# Refining a minibinder against PqqD

The target is PqqD, a pyrroloquinoline quinone biosynthesis protein from Alphaproteobacteria. The binding site spans its strands, loops and neighbouring helices, and mixes nonpolar side chains with several arginines.

Target sequence: MIGATSQPRLARGVRLQADRVRGGFNLLAPEHVLRVNASSVAILDLCDGQRSLDQIVDQLATNYAIDRDRIERDARALLDDLVARRMVEA

Starting binder, 91 residues: QNNYTISEEELPKDPDSERYRETDEELLLIWAQFKLEEAGIEDPSEEEIEAAAEELAEALEGLSLEEIFARFRRDYEAAFEREERERRRRQ

This is the structural model for those sequences.
Amino acid sequence: MIGATSQPRLARGVRLQADRVRGGFNLLAPEHVLRVNASSVAILDLCDGQRSLDQIVDQLATNYAIDRDRIERDARALLDDLVARRMVEA
Amino acid sequence: QNNYTISEEELPKDPDSERYRETDEELLLIWAQFKLEEAGIEDPSEEEIEAAAEELAEALEGLSLEEIFARFRRDYEAAFEREERERRRRQ
Repeated sequence: MIGATSQPRLARGVRLQADRVRGGFNLLAPEHVLRVNASSVAILDLCDGQRSLDQIVDQLATNYAIDRDRIERDARALLDDLVARRMVEA
Repeated sequence: QNNYTISEEELPKDPDSERYRETDEELLLIWAQFKLEEAGIEDPSEEEIEAAAEELAEALEGLSLEEIFARFRRDYEAAFEREERERRRRQ
């Protein structure tokens, strides 16, 4: 489980692709293609391996008029799922 | 459901008794866009992607979905290795 001090980043070989035909985004990896939405991309764009989860949540709370506790739950749920899929490392 | 969405478009883990045309089309569009971007077209039009996807469909005719995914994976891994070499050369 990702904690407040975890420093998540996209795993090696994982990238985002803006889907020009269908809209939205694809998260590409050597063995997977996942479709992700704009909220997920906002979180993943801050996952640089140097920001802690706490810093990511603070930045998103600054950027959007959304309750910090909600942002933290959403970010944690997304990142826990992607860690389980080996698409994010923390 | 959370405010984020992950839909798993896992390219054909379950090759049905019949092939999905919709699944093939999605894979081909994703792959075609990827190939155009790797060739240096940074903002390919929908028409360019669709044309490239049709070319892929012709080249891949008769292959199983597993073979199609394996070829996409090879292209993807080759592009990643190329990016890594370029990144190191700049350092």

All structures and changes in binding described here are computational predictions, not experimental observations. Each trial modifies the reference, the best design so far, which is replaced only when a variant ranks better. Mutations are always in the binder, and the residues they contact belong to the target.

## 1. Glu37Arg + Glu38Asp + Ile49Phe

In the binder's first helix, Glu37 grazes target Gln17 and Glu38 forms a salt bridge with Arg15. Ile49, in the second helix, rests against target Arg20 and Val21.

The variant ranks far worse and cannot be placed reliably on the target. The shorter aspartate may miss Arg15, the new arginine may repel it, or phenylalanine may be too bulky.

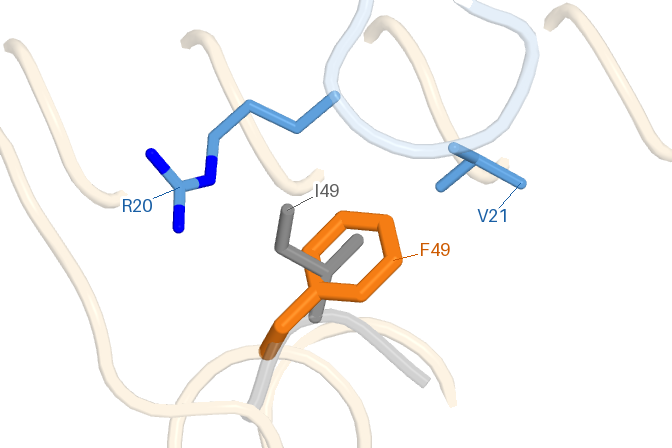
Ile49Phe beside target Arg20 and Val21, with the old side chain gray, the new one orange and target residues blue. Dashes in these pictures mark polar contacts in a single prediction; some don't hold up in repeat predictions, and the text doesn't count them.

## 2. Tyr4Thr + Gln33Asp + Asp43Glu

Tyr4, in the binder's N-terminal loop, touches target Ser39 and Asp74. Gln33, in the first helix, lies against target Gln17 and Arg20 and hydrogen-bonds to the backbone of Ala18 and Arg20. Loop residue Asp43 pairs with Arg20's charge.

By the score, this combination is far inferior, and its binding mode is uncertain. One plausible cause is that aspartate lacks both the reach and the hydrogen-bond donor of Gln33.

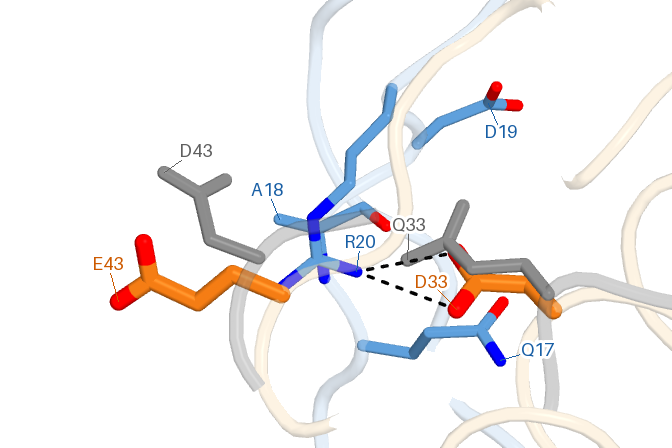
Gln33Asp + Asp43Glu with target Gln17, Ala18, Asp19 and Arg20.

## 3. Glu9Lys + Glu83Ile

Glu9, on the binder's strand, forms a salt bridge with target Arg22 and touches Arg35. Glu83, in the third helix, bridges to target Arg15.

The pair ranks worse and gives no dependable complex. Both mutations remove an acidic partner for an arginine, and the lysine probably adds repulsion.

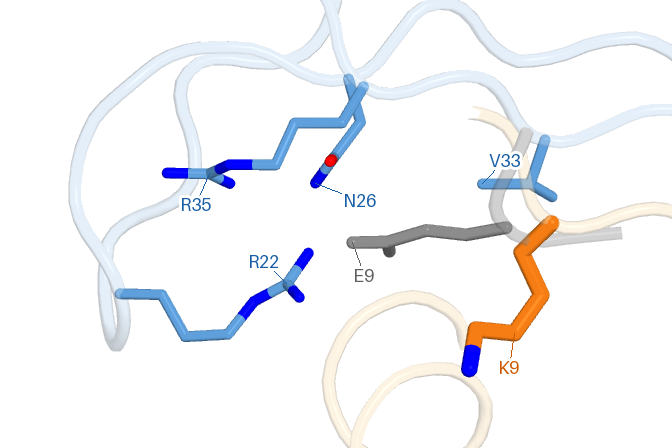
Glu9Lys with target Arg22, Asn26, Val33 and Arg35.

## 4. Ser7Met + Arg73Leu

Loop residue Ser7 shares a main-chain hydrogen bond with target Arg35. Arg73, in the third helix, lies against target Pro30 and forms a salt bridge with Glu31.

The result is inferior by the score, with its placement unresolved. Leucine cannot keep the salt bridge, which may account for part of the loss.

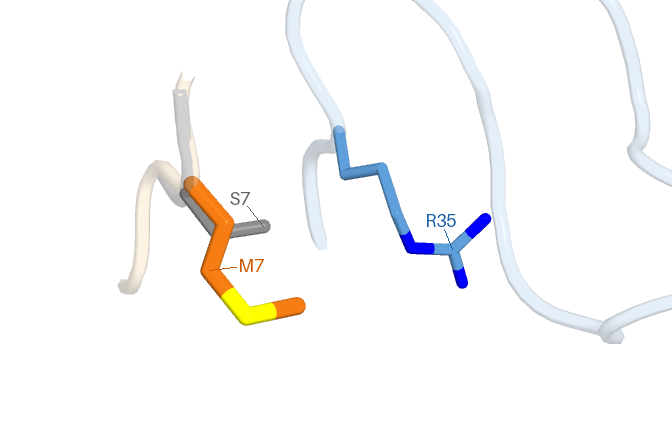
Ser7Met beside target Arg35.

## 5. Asp43Glu + Glu46Pro

Asp43 makes its salt bridge with target Arg20, while Glu46, early in the second helix, touches target Val21.

This variant ranks better and becomes the reference, carrying both mutations forward. Glu43 rests against Arg20 without the salt bridge, and Pro46 keeps the Val21 contact. Binder Pro44 gains a contact with Arg20 as Ile49 loses one. Proline may steady the start of the helix while offering valine a nonpolar neighbour, although the two mutations' effects cannot be separated.

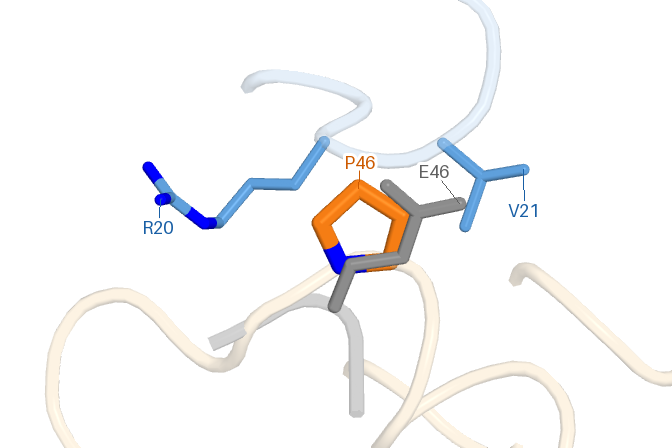
Glu46Pro with target Arg20 and Val21.

## 6. Ile6Ala + Phe34Met

In the new reference, loop residue Ile6 has no lasting partner, and Phe34, in the first helix, only brushes target Arg15 and Gln17.

The design ranks worse. Ala6 grazes target Arg35 and Met34 keeps the faint contacts, but the binder moves, and its Glu38 loses the salt bridge to Arg15. The original side chains may help position the binder indirectly.

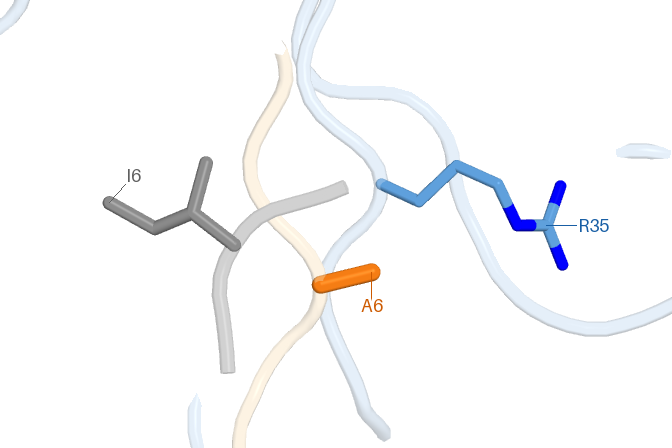
Ile6Ala near target Arg35, with the old binder overlaid on the new pose.

## 7. Glu26Gln + Gln33Arg + Arg87Lys

Glu26, in the first helix, forms a salt bridge with target Arg22, and Gln33 bonds to the target backbone at Ala18 and Arg20. Arg87, in the third helix, makes no persistent contact.

The variant is far inferior by the score and finds no convincing orientation. Removing an acid and adding an arginine near target Arg20 and Arg22 probably spoils the charge match.

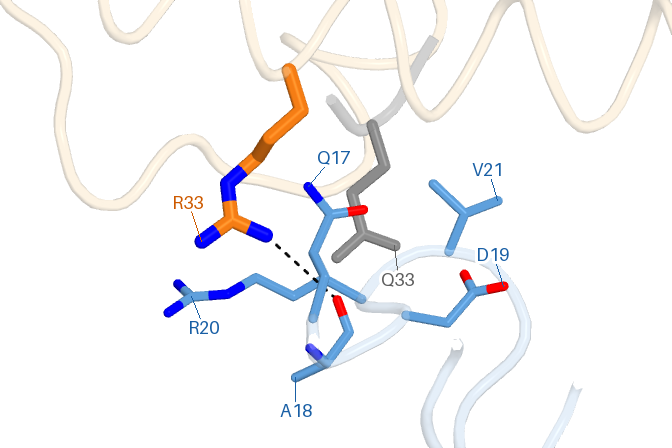
Gln33Arg with target residues Gln17 through Val21.

## 8. Ile30Val + Phe34Tyr + Arg73Ser

Ile30, in the first helix, touches target Asn26 and hydrogen-bonds through its backbone to Gln17. Phe34 skims target Arg15 and Gln17, and Arg73 leans on target Pro30.

Together the mutations rank far worse, leaving no trustworthy geometry. Two shortened side chains may reduce packing, or the added tyrosine hydroxyl may fit poorly.

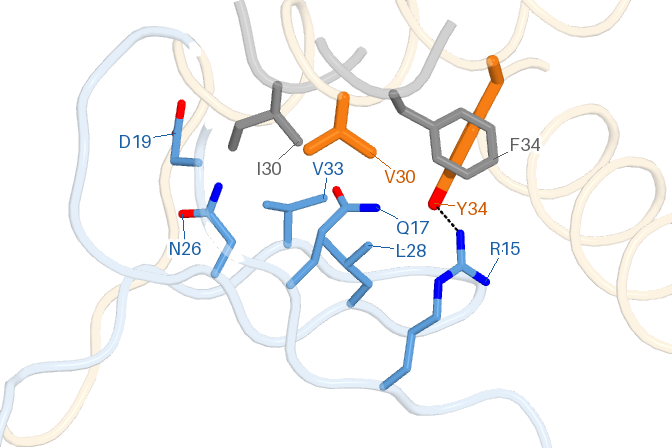
Ile30Val + Phe34Tyr with target Arg15, Gln17, Asn26, Leu28 and Val33.

## 9. Asn2Leu + Phe34Asp + Tyr76Asp

Asn2, near the N-terminus, has no regular partner, and Phe34 makes only its light contacts. Tyr76, in the third helix, covers target Gly13, Arg15, Leu28, Ala29 and Pro30, and hydrogen-bonds to the backbone of Gly13 and Leu28.

This design ranks far worse, and its contacts cannot be assigned. Exchanging two aromatic rings for short acids likely removes packing and puts charge against nonpolar surface.

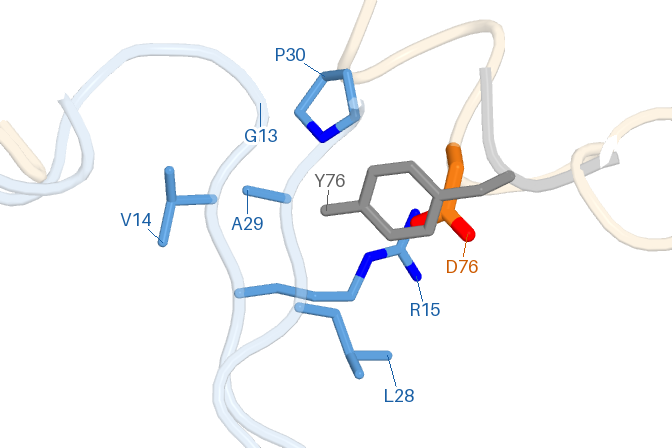
Tyr76Asp with target Gly13, Arg15 and Leu28 through Pro30, the variant overlaid on the earlier pose.

## 10. Tyr4Phe + Phe69Met + Tyr76Leu

In the reference, Tyr4 only skims target Ala42, Tyr64 and Ile66. Phe69, in the third helix, contacts target Glu31, His32 and Val33, and Tyr76 covers the patch around target Leu28.

The variant is far superior by the score, and all three mutations enter the reference. The binder repositions, seating Phe4 among target Ser39, Ile43, Leu60, Tyr64 and Ile66, with its backbone bonded to Arg70. Leu76 lies on target Leu28, Ala29 and Pro30, while Met69 has no consistent partner. Binder Ser7 gains backbone hydrogen bonds to target Asn37 and Ser40.

The smaller leucine may permit an arrangement that suits both nonpolar patches, but this trial alone cannot apportion the credit.

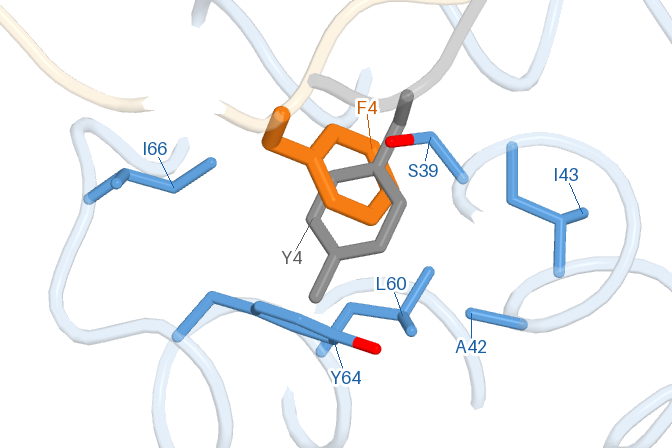
Tyr4Phe with target Ser39, Ile43, Leu60, Tyr64 and Ile66, the old binder overlaid on the new pose.

## 11. Ser7Thr + Ile30Val

Ser7 hydrogen-bonds to target Asn37 and Ser40. Ile30 now touches target Asn26, Leu28 and Val33, with its backbone still bonded to Gln17.

The ranking is essentially unchanged, so the reference stays. Thr7 keeps a side-chain bond to Asn37 but loses the backbone bonds, and Val30 gives up only Val33. These conservative replacements apparently preserve enough of the interface.

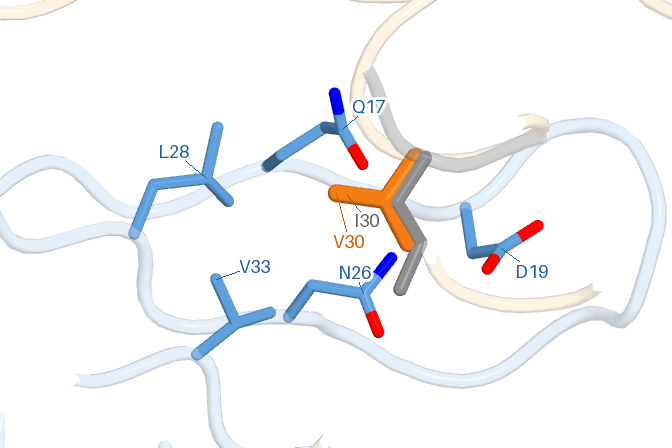
Ile30Val with target Gln17, Asn26, Leu28 and Val33.

## 12. Glu10Leu + Gln33Asn + Ala79Trp

Strand residue Glu10 hydrogen-bonds to target His32, touches Leu34 and forms a salt bridge with Arg85. Gln33 holds the target backbone at Ala18 and Arg20, and Ala79, in the third helix, grazes target Arg15.

By the score, the variant is far inferior. Leu10 pairs with the backbone of target Val33 and Trp79 meets target Arg15 and Leu28, but Asn33 retains only glancing contacts. The binder shifts, drawing its Phe4 away from target Tyr64 and Ile66. The lost polar interactions and displaced ring probably outweigh the new packing.

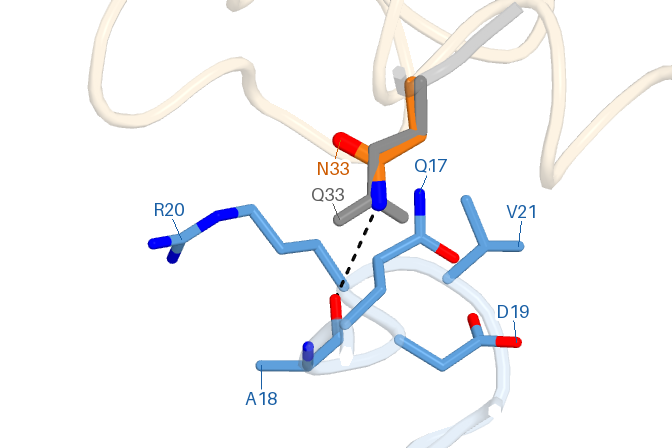
Gln33Asn with target residues Gln17 through Val21.

## 13. Phe4Tyr + Tyr20Gly

Phe4 occupies the pocket around target Ile43 and Leu60, whereas binder loop residue Tyr20 makes no sustained contact.

The design ranks about level with the reference and is not adopted. Gly20 also lacks a partner. Tyr4 leaves the pocket and only brushes target Asp74 and Leu78, and binder Ile6 loses target Ser39 and Ile43. The contacts do not explain the tie, which suggests that Phe4 alone does not account for the gain in trial 10.

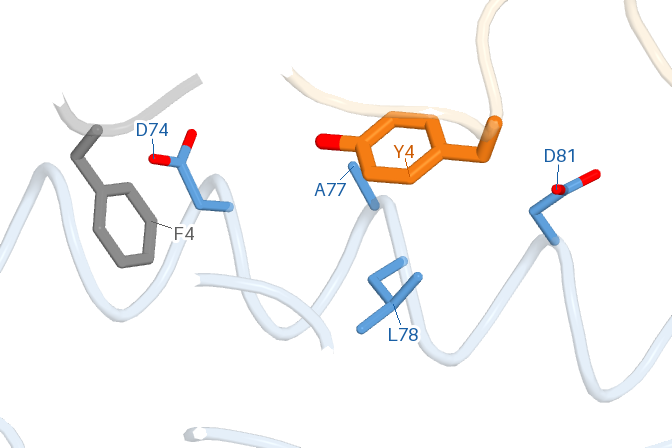
Phe4Tyr with target Asp74, Ala77, Leu78 and Asp81, the old binder overlaid on the new pose.

## 14. Pro46Gln + Ile49Ala + Phe72Asp

Pro46 lightly touches target Arg20 and Val21, and Ile49 rests on Val21. Phe72, in the third helix, covers target Leu28 and Val33.

This set ranks far worse, with no credible placement. Aspartate is a poor partner for leucine and valine, and alanine probably falls short of Val21. The binder's own fold may also suffer.

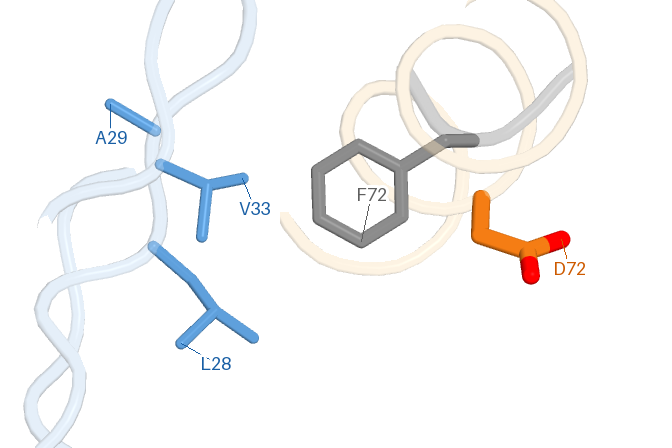
Phe72Asp with target Leu28, Ala29 and Val33, the variant overlaid on the earlier pose.

## 15. Leu27Phe + Leu29Lys + Pro44Leu

In the first helix, Leu27 contacts target Val33 and Leu29 skims target Val21 and Arg22. Loop residue Pro44 lies against target Arg20 and bonds to it through the backbone.

The variant is about equal by the score, and the reference stands. Phe27 keeps the Val33 contact, Lys29 grazes Val21, and Leu44 scarcely reaches Arg20. Binder Pro46 regains its packing with Val21, perhaps offsetting the looser loop contacts.

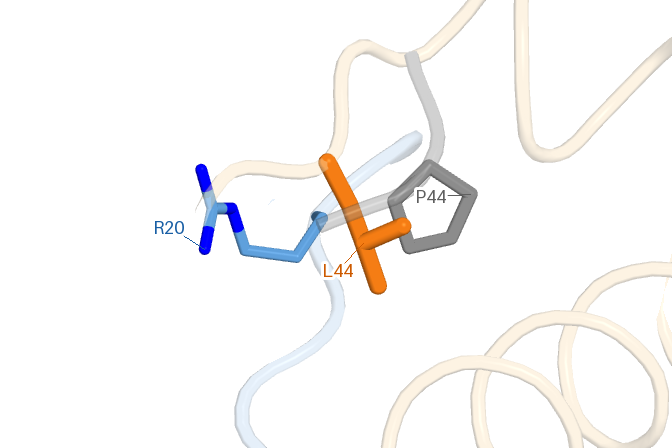
Pro44Leu beside target Arg20.

## 16. Phe4Tyr + Leu76Lys + Glu77Arg

Phe4 sits in its pocket, Leu76 covers target Leu28, Ala29 and Pro30, and the adjacent Glu77 brushes Pro30.

The combination ranks worse. Tyr4 touches target Ser39, Ile43 and Asp74, and Arg77 remains peripheral. Lys76 keeps Pro30 and bonds to the target backbone at Ala29 and His32, but leaves Leu28. Because Phe4Tyr is tolerated in trial 13, the likelier cause is the two new positive charges or the lost leucine packing.

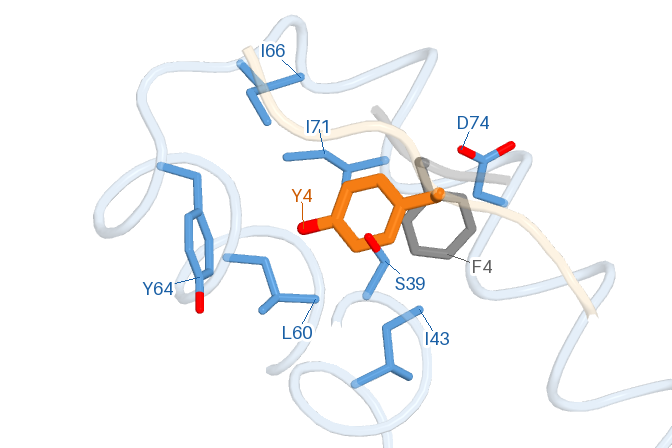
Phe4Tyr with target Ser39, Ile43, Leu60, Tyr64, Ile66 and Asp74, the old binder overlaid on the new pose.

## 17. Phe4Trp + Leu27Phe

Phe4 contacts target Ser39, Ile43, Leu60, Tyr64 and Ile66, and Leu27 rests against target Val33.

The ranking hardly moves, and neither mutation is kept. Trp4 stays in the pocket, trading Leu60 for packing with target Arg70 and Ile71 and a hydrogen bond to Asp74. Phe27 still meets Val33. Both sites seem to accept a larger side chain without rewarding it.

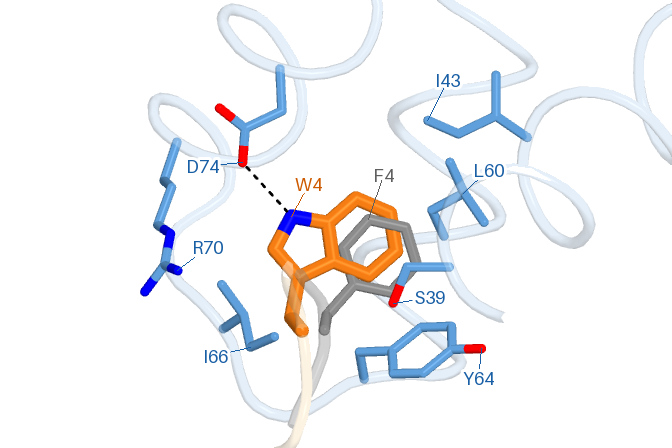
Phe4Trp with target Ser39, Ile43, Leu60, Tyr64, Ile66, Arg70 and Asp74.

## 18. Phe4Tyr + Leu76Tyr

These mutations restore two starting tyrosines, replacing Phe4 in the pocket around target Ile43 and Leu76 over target Leu28, Ala29 and Pro30.

The result is far inferior by the score. Tyr76 covers the same patch and adds hydrogen bonds to target Gly13 and Arg15, but the binder moves. Tyr4 touches only target Tyr64, and binder Ser7 loses its backbone bonds to Asn37 and Ser40. Comparison with trial 13 points to position 76, at least alongside Tyr4: the larger ring may make good local contacts at the expense of distant ones.

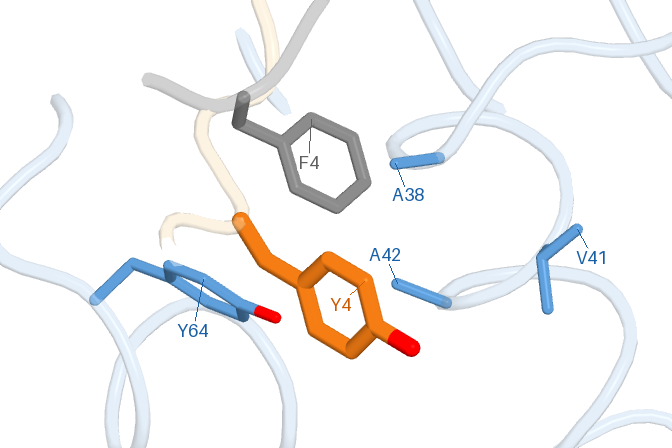
Phe4Tyr with target Ala38, Val41, Ala42 and Tyr64, the old binder overlaid on the new pose.

## What PqqD wants from a binder

The best design is that of trial 10, which carries Tyr4Phe + Asp43Glu + Glu46Pro + Phe69Met + Tyr76Leu. It ranks far better than the start, and its interface is predicted with confidence.

Final sequence: QNNFTISEEELPKDPDSERYRETDEELLLIWAQFKLEEAGIEEPSPEEIEAAAEELAEALEGLSLEEIMARFRRDLEAAFEREERERRRRQ

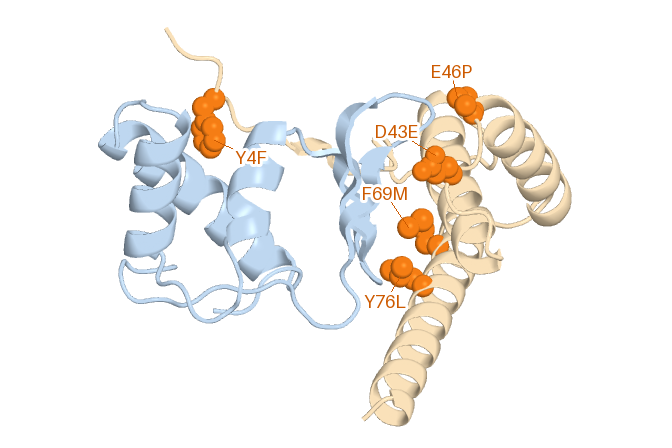
The final complex, with the target pale blue, the binder pale orange and side chains that differ from the start as orange spheres.

The predictions favor nonpolar cover for target Leu28, Ala29, Pro30 and Val33, supplied by binder Leu27, Ile30, Phe34, Phe72 and Leu76. Leucine appears the best of the residues tried at position 76. At binder position 4, phenylalanine or tryptophan fills the pocket around target Ile43, although tyrosine can be tolerated when Leu76 remains. Binder residues 5, 7, 9 and 11 secure the extended segment through backbone hydrogen bonds.

The favored polar features are binder Gln33, long enough to reach the target backbone, and acids facing target arginines: Glu10 with Arg85, Glu38 and Glu83 with Arg15, and Glu84 with Arg12.

Designs fare worse in the predictions when they replace Gln33, put charge at binder positions 34, 72 or 76, or remove acidic partners of the arginines. Since every trial combines mutations, these assignments remain inferences. Extra local contacts are also no guarantee of better predicted binding when they displace the rest of the interface.